The target is a phage tail terminator-like protein from Methylobacterium.

Target sequence: MAHKTVIDAVEGRLAERWSSPDAVAARQAAGLPALPFFGANTPENAEVPQDGSAYLEIQYPYSETVQATLGRVYRESGGFAIFVNFERGGGAEKASILADQLATLFRDRRFGGIQTFSPSSPVIDDRNEEGLYYSLSIAVPYEYVFRDDNSGGFYD

Starting binder sequence: GRRMSSRQLRRFGLILRQFLDMFENARDRFKDDDDDDDDDDDVRLSRRSFETLLDMMGGMFKHFRDIVKRNGNKKDVKELEDALEELVRRMRQ

Modelled complex:
């Protein structure tokens, strides 16, 4: 499970850069879907679409934290995955365009206290099931370096 | 610790293979410990990416192996097992 700072940074960047009204309008003017995202910070009572409209899912499959220096500096090394969910028969070309935009959003970026690196090439998650959706997956590695030196804290 | 759905197991197998591919590509660029290019910002960023992937590999293997043990004989467990065996094979090279 990723540190909360990492989750906040990733999903904050999506909220600011992907889900802004201007970004949504630009995608829709280009014939692309609005593509709302659902992640760890999404309220539990929010439901993902079941009507064929496209959406994103963000997952944090693994991270590991080690001490980077003797001076209480730590490094979390991990990855998150972005799933672009499209209705079957809804145009894999649009999914690829959206995946390229998402890769650009996270390729080698410094934001929210984290560093992301080059994402994977997109891969189709063909579930071969009766559901409405297929998915295209991008994996993004990241590093979160932080200092654990809260002088005056309750847990020193 | 929890049993996972078939969908999530399949997704973890996919994700493991994506990170393994990224690790191998990074390893091929940075096979030795020679530091003669460290002043280039692009090389330093790529080396940090490699170090991040390297730090993940051992722990990720253990984590996903524990998921396989908890989830039994589902078809998607086999896909994750195959990805883990491939990881071991690639890491030994």
């Amino acid at each position: 499970m990723a540190h909360k700072t990492v989750i906040d940074a990733v999903e904050g960047r999506l909220a600011e850069r992907w889900s802004s009204p201007d970004a949504v309008a630009a995608r829709q003017a280009a014939g692309l879907p609005a593509l709302p995202f659902f992640g760890a910070n999404t309220p539990e009572n929010a439901e993902v679409p079941q009507d064929g409209s496209a959406y994103l899912e963000i997952q944090y499959p693994y991270s590991e934290t080690v001490q980077a220096t003797l001076g209480r500096v730590y490094r979390e090394s991990g990855g998150f995955a972005i799933f672009v969910n499209f209705e079957r028969g809804g145009g894999a070309e649009k999914a690829s365009i959206l995946a390229d935009q998402l890769a650009t959003l996270f390729r080698d970026r410094r934001f929210g206290g984290i560093q992301t690196f080059s994402p994977s090439s997109p891969v189709i998650d063909d579930r071969n099931e009766e559901g409405l959706y297929y998915s295209l997956s991008i994996a993004v590695p990241y590093e979160y370096v932080f200092r654990d030196d809260n002088s005056g804290g309750f847990y020193d | 610790g929890r049993r996972m759905s078939s969908r999530q197991l399949r997704r973890f197998g996919l994700i493991l293979r994506q990170f393994l591919d990224m690790f191998e590509n990074a390893r091929d660029r940075f096979k030795d410990d020679d530091d003669d290019d460290d002043d280039d910002d692009d090389v330093r960023l790529s080396r940090r990416s490699f170090e991040t992937l390297l730090d993940m590999m051992g722990g990720m293997f253990k984590h996903f192996r524990d998921i396989v043990k908890r989830n039994g004989n589902k078809k998607d467990v086999k896909e994750l097992e195959d990805a883990l065996e491939e990881l071991v094979r690639r890491m030994r090279q």

All structures and binding outcomes described here are computed predictions, not measurements.

## Round 1: position 14

Leu14→Ile gives a predicted gain and becomes the running best. Both side chains, in the binder's first helix, lie against target Val123 and Asp125. The branching of isoleucine may fit this surface better, but the unchanged contacts offer no explanation.

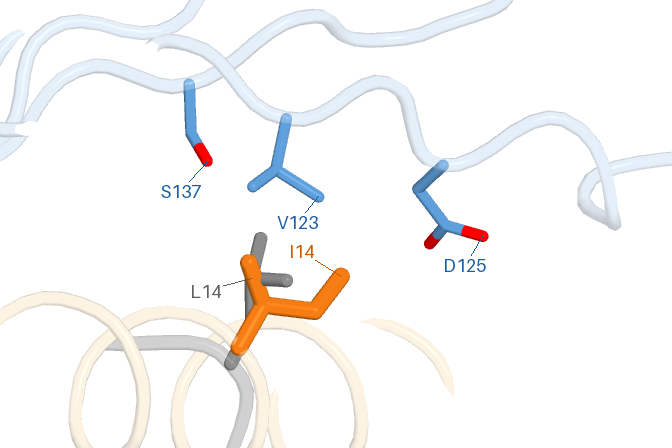
Leu14→Ile beside target Val123, Asp125 and Ser137, with the old side chain gray, the new one orange and target residues blue. Each close-up shows one of several predicted models, with close polar atoms joined by dashes; only those that persist from model to model count as bonds in the text.

## Round 2: positions 8, 18 and 48

Gln8→Glu/Gln18→Arg/Arg48→Glu causes a large predicted loss and is discarded. Before the change, binder Gln8 hydrogen-bonds to target Gln59, Gln18 to target Ser120, Ser121 and Ser137, and Arg48 forms a salt bridge with target Glu143. The variant cannot be placed reliably on the target, and the substitutions' effects cannot be separated.

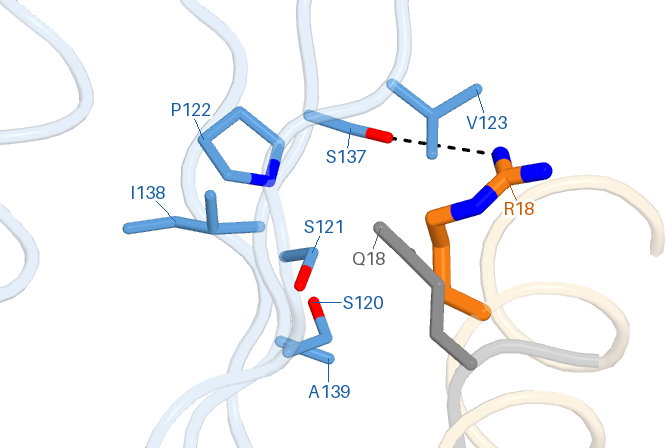
Gln18→Arg with target Ser120, Ser121, Val123 and Ser137.

## Round 3: positions 22 and 68

Met22→Leu/Val68→Ala is predicted to bind more tightly, and both substitutions are carried forward. In the first helix, Leu22 keeps methionine's contacts with target Pro119, Ser120 and Pro141 but gives up Ala139. Binder Phe64 also gains contact with target Pro61. Position 68 has no stable target contact in either form. Leucine may suit the proline rings, though neither substitution is tested alone.

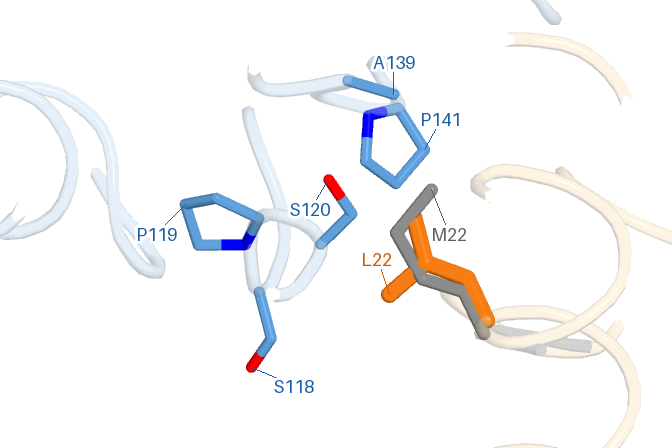
Met22→Leu among target Pro119, Ser120, Ala139 and Pro141.

## Round 4: position 22

Leu22→Ala makes a much poorer predicted binder, so leucine stays. Alanine only grazes target Ser118 and Pro141, and binder Gln18 loses its hydrogen bond to the target Ser121 backbone. A methyl group is probably too short to fill this site.

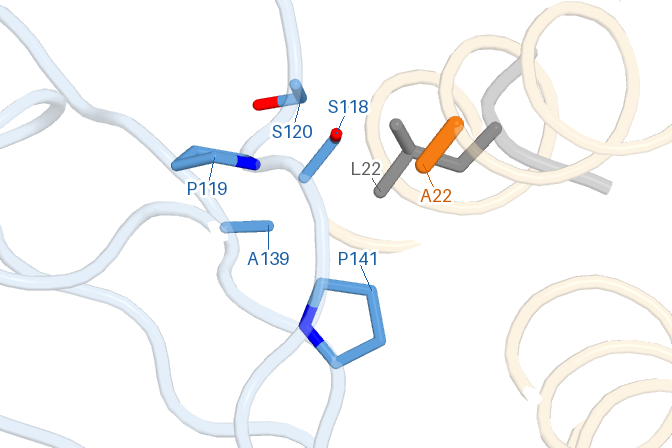
Leu22→Ala near target Ser118, Pro119, Ser120 and Pro141.

## Round 5: positions 8, 56 and 64

Gln8→Met/Met56→Gly/Phe64→Leu is far less likely to bind, by the model, and is dropped. The binder shifts, position 8 loses its hydrogen bond to target Gln59, and position 64 leaves target Pro61. In the second helix, glycine gives up the packing of Met56 against target Tyr62, Ser77 and Gly78, and may also loosen the helix. Any of these could contribute.

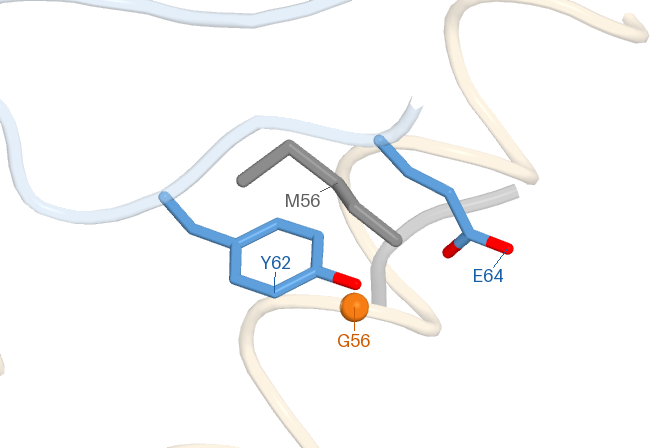
Met56→Gly near target Tyr62 and Glu64, with the old binder laid onto the new pose.

## Round 6: position 55

Asp55→Arg leaves predicted binding about the same and is not adopted. This second-helix position trades a hydrogen bond to target Ser77 for a salt bridge with Glu143. The arginine also lies against target Arg75, where repulsion may offset the new attraction.

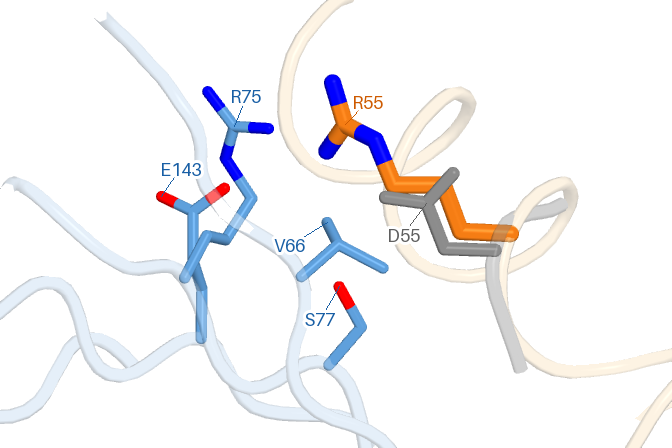
Asp55→Arg with target Arg75, Ser77 and Glu143.

## Round 7: positions 49, 55 and 65

Ser49→Glu/Asp55→Arg/Arg65→Gly yields a better predicted binder and becomes the running best. Glu49 keeps serine's contact with target Phe117 and adds hydrogen bonds to the side chain and backbone of Ser118, despite the like charge of nearby Asp108. Binder Arg55 again pairs with target Glu143, while position 65 stays off the interface. Since Asp55→Arg alone changes little, the Glu49 bonds are a plausible but unproven source of the gain.

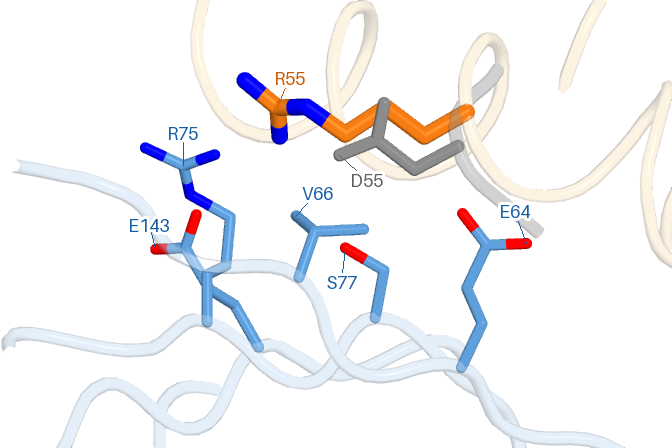
Asp55→Arg beside target Glu64, Arg75, Ser77 and Glu143.

## Round 8: positions 12 and 32

Phe12→Asp/Asp32→Arg makes little predicted difference, and the running best stands. Binder positions 12 and 64 both lose contact with target Pro61, whose backbone gains a hydrogen bond from binder His63. Position 32 engages the target in neither form. The Phe12 ring therefore appears dispensable in this setting.

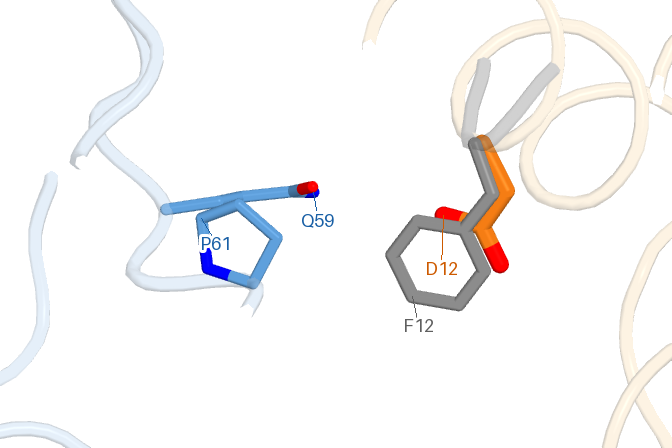
Phe12→Asp near target Gln59 and Pro61.

## Round 9: position 34

With Asp34→Leu, predicted binding is essentially unchanged, and aspartate is retained. Neither residue makes a lasting target contact from this part of the first helix, which probably explains why losing the charge matters little.

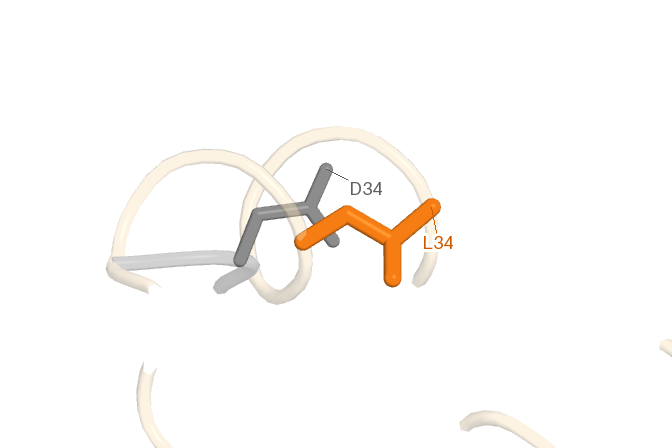
Asp34→Leu, with no target residue close enough to be drawn.

## Round 10: position 19

Phe19→Ile is predicted to bind much more weakly and is rejected. The phenylalanine ring, in the first helix, covers target Gly79, Ala139, Val140 and Pro141, whereas isoleucine just brushes Ala139. Binder Gln8 also loses its bond to target Gln59. Hydrophobicity alone seems insufficient: the small glycine and alanine leave room that a broad ring can fill.

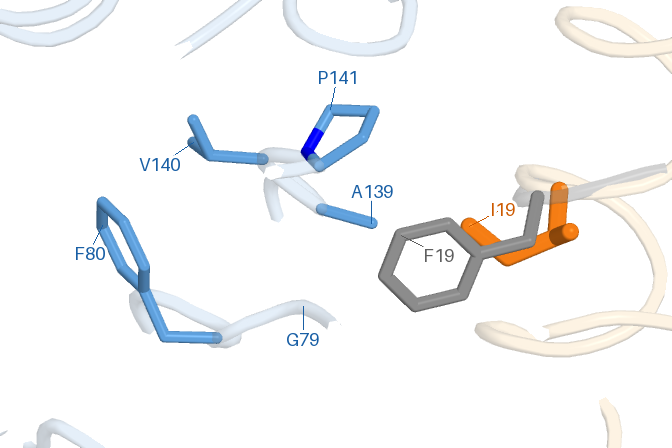
Phe19→Ile over target Gly79, Ala139, Val140 and Pro141.

## Round 11: position 45

Leu45→Arg brings neither a clear predicted gain nor a loss, so it is set aside. In the second helix, leucine touches target Asp108, Gln115 and Phe117, while arginine keeps only Phe117. Its long aliphatic stem may replace enough of the packing, and a new salt bridge between binder Glu51 and target Arg75 may help compensate.

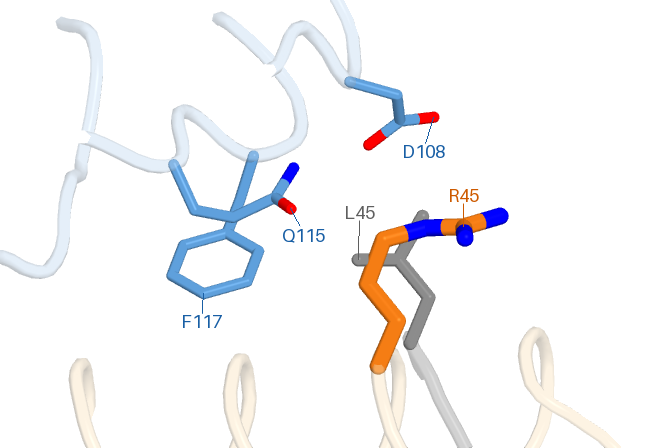
Leu45→Arg with target Asp108, Gln115 and Phe117.

## Round 12: positions 18, 49 and 64

A large predicted loss follows Gln18→Arg/Glu49→Gln/Phe64→Arg, which is discarded. Arg18 gains a salt bridge with target Asp125, but loses glutamine's hydrogen bonds to Ser120, Ser121 and Ser137. Binder Gln49 bonds to the backbone of target Ser118 but no longer to its side chain, and Arg64 leaves target Pro61. Both variants carrying Arg18 fare badly, suggesting that the serines prefer a compact amide, although other substitutions accompany it each time.

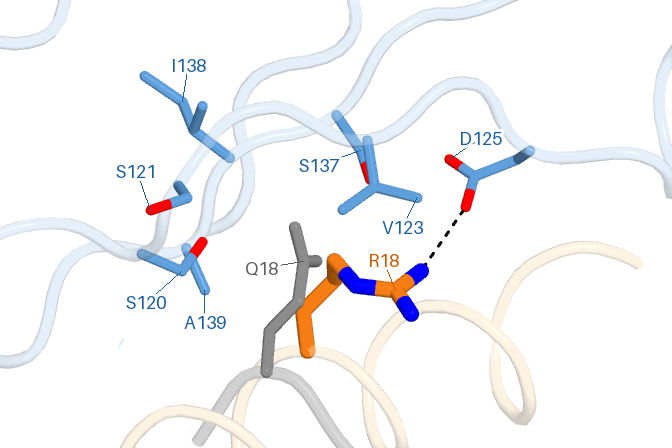
Gln18→Arg among target Ser120, Ser121, Val123, Asp125 and Ser137.

## Round 13: position 36

Asp36→Leu is about as likely to bind as the running best, by the model, and is not kept. The position lies in a binder loop, with no persistent target contact before or after.

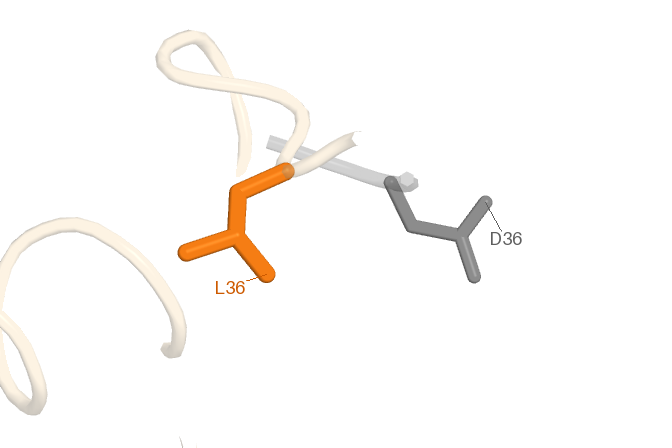
Asp36→Leu with the old binder laid onto the new pose and no target residue close enough to be drawn.

## Round 14: positions 7, 22 and 59

Arg7→Ile/Leu22→Phe/Gly59→Gln is a far poorer predicted binder and is dropped. No reliable bound arrangement emerges. Isoleucine cannot form the salt bridge from binder Arg7 to target Glu57. Phenylalanine could crowd target Pro119 and Pro141, and glutamine adds bulk near target Tyr62 and Glu64, but the cause remains unresolved.

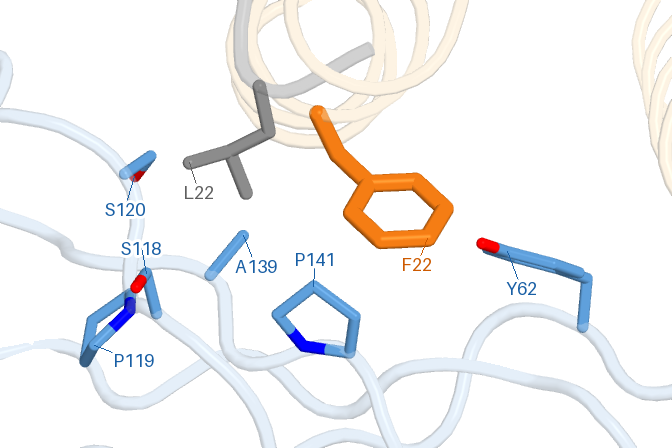
Leu22→Phe with target Pro119, Ser120, Ala139 and Pro141.

## Round 15: positions 8, 49 and 60

Gln8→Lys/Glu49→Phe/Met60→Ile sharply weakens predicted binding, leaving the running best in place. Lys8 loses the hydrogen bond to target Gln59. Phe49 rests on target Phe117, Ser118 and Pro141, but cannot reproduce glutamate's bonds to Ser118. Ile60, like methionine, contacts target Tyr62. The added packing may not repay the lost polar contacts.

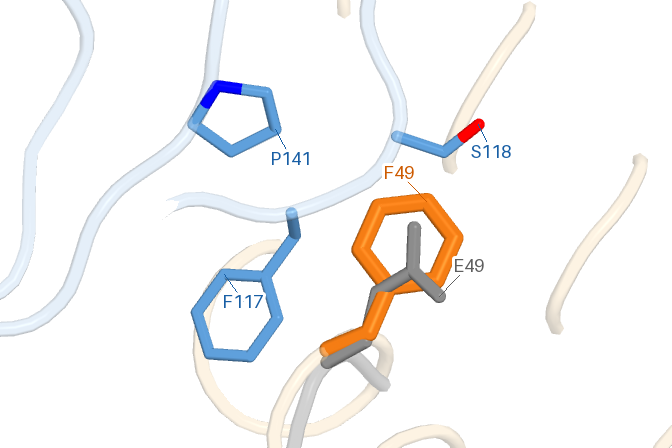
Glu49→Phe against target Phe117, Ser118 and Pro141.

## Round 16: position 48

Arg48→Gln has little effect on predicted binding and is not carried forward. Glutamine still touches target Phe117 and replaces the salt bridge to Glu143 with a hydrogen bond. It also removes a positive charge near target Arg110, so the changes may balance.

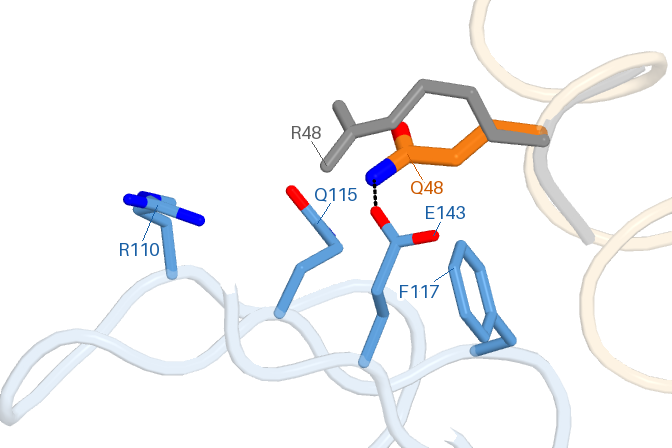
Arg48→Gln with target Arg110, Phe117 and Glu143.

## Round 17: position 22

Leu22→Asn is predicted to bind about as well, and leucine is retained. Asparagine leaves target Pro119 but still lies against Ser120 and Pro141, adding hydrogen bonds to the backbone of Ser120 and Ala139. Together with the alanine result, this suggests that the site needs a side chain that reaches it, whether hydrophobic or polar.

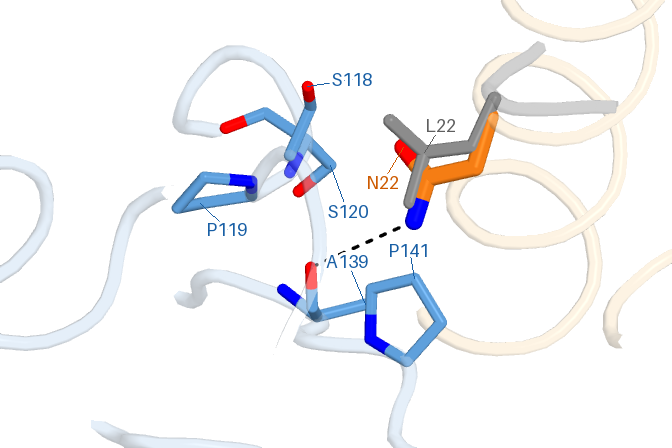
Leu22→Asn among target Pro119, Ser120, Ala139 and Pro141.

## Round 18: positions 22, 53 and 56

Leu22→Ala/Leu53→Phe/Met56→Val produces a large predicted loss and is rejected. Ala22 again makes only marginal contact, here with target Ser118 and Ser120. In the second helix, Phe53 preserves the contact with target Pro141, and Val56 those with Ser77 and Gly78. Leu22→Ala is very costly alone and could account for this result, leaving the other substitutions unresolved.

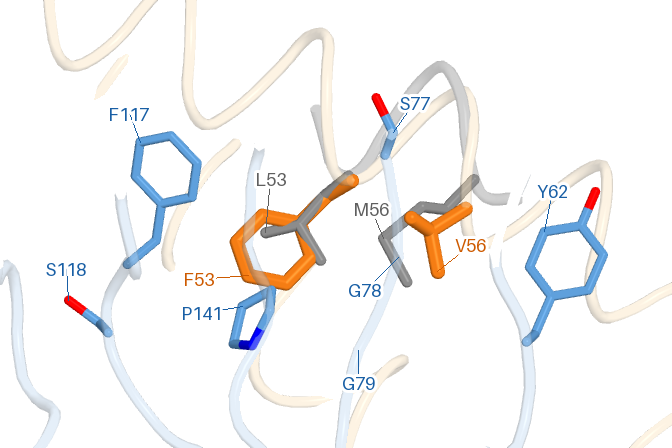
Leu53→Phe/Met56→Val beside target Ser77, Gly78, Phe117 and Pro141.

## The resulting design

The overall best comes from round 7 and carries Leu14→Ile/Met22→Leu/Ser49→Glu/Asp55→Arg/Arg65→Gly/Val68→Ala. It is a far better predicted binder than the starting design, with a confidently modelled interface.

Final binder sequence: GRRMSSRQLRRFGIILRQFLDLFENARDRFKDDDDDDDDDDDVRLSRREFETLLRMMGGMFKHFGDIAKRNGNKKDVKELEDALEELVRRMRQ

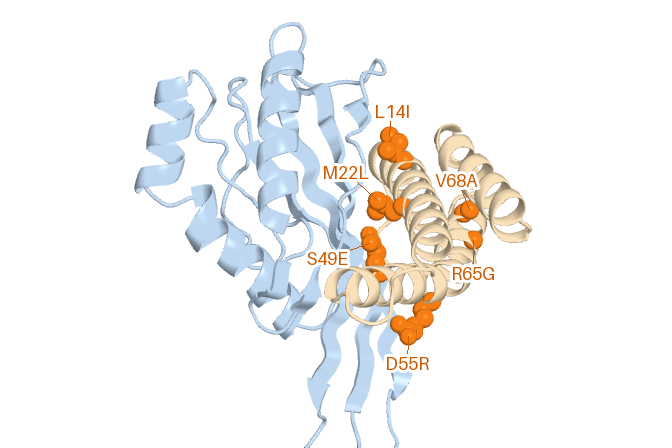
The whole final complex, with the target pale blue, the binder pale orange and side chains that differ from the start as orange spheres.

## What the target wants

The predictions most clearly favor filling the surface around target Ala139 and Pro141, with an aromatic ring at binder position 19 and a medium-sized leucine or asparagine at 22. They also favor isoleucine over leucine at 14, against target Val123.

Evidence from combined substitutions is less certain, but supports keeping binder Gln18 at target Ser120, Ser121 and Ser137, Glu49 at Ser118, and Gln8 at Gln59. Binder Arg7 and Arg11 pair with target Glu57, and Met56 and Met60 cover target Ser77, Gly78 and Tyr62, though none is tested individually.

The model tolerates changes at binder positions 12, 45, 48 and 55 and at the noncontacting positions 32, 34 and 36. It disfavors isoleucine at 19, alanine at 22, and combinations that remove the hydrogen bonds to the target's serines, even when they add a salt bridge or hydrophobic packing.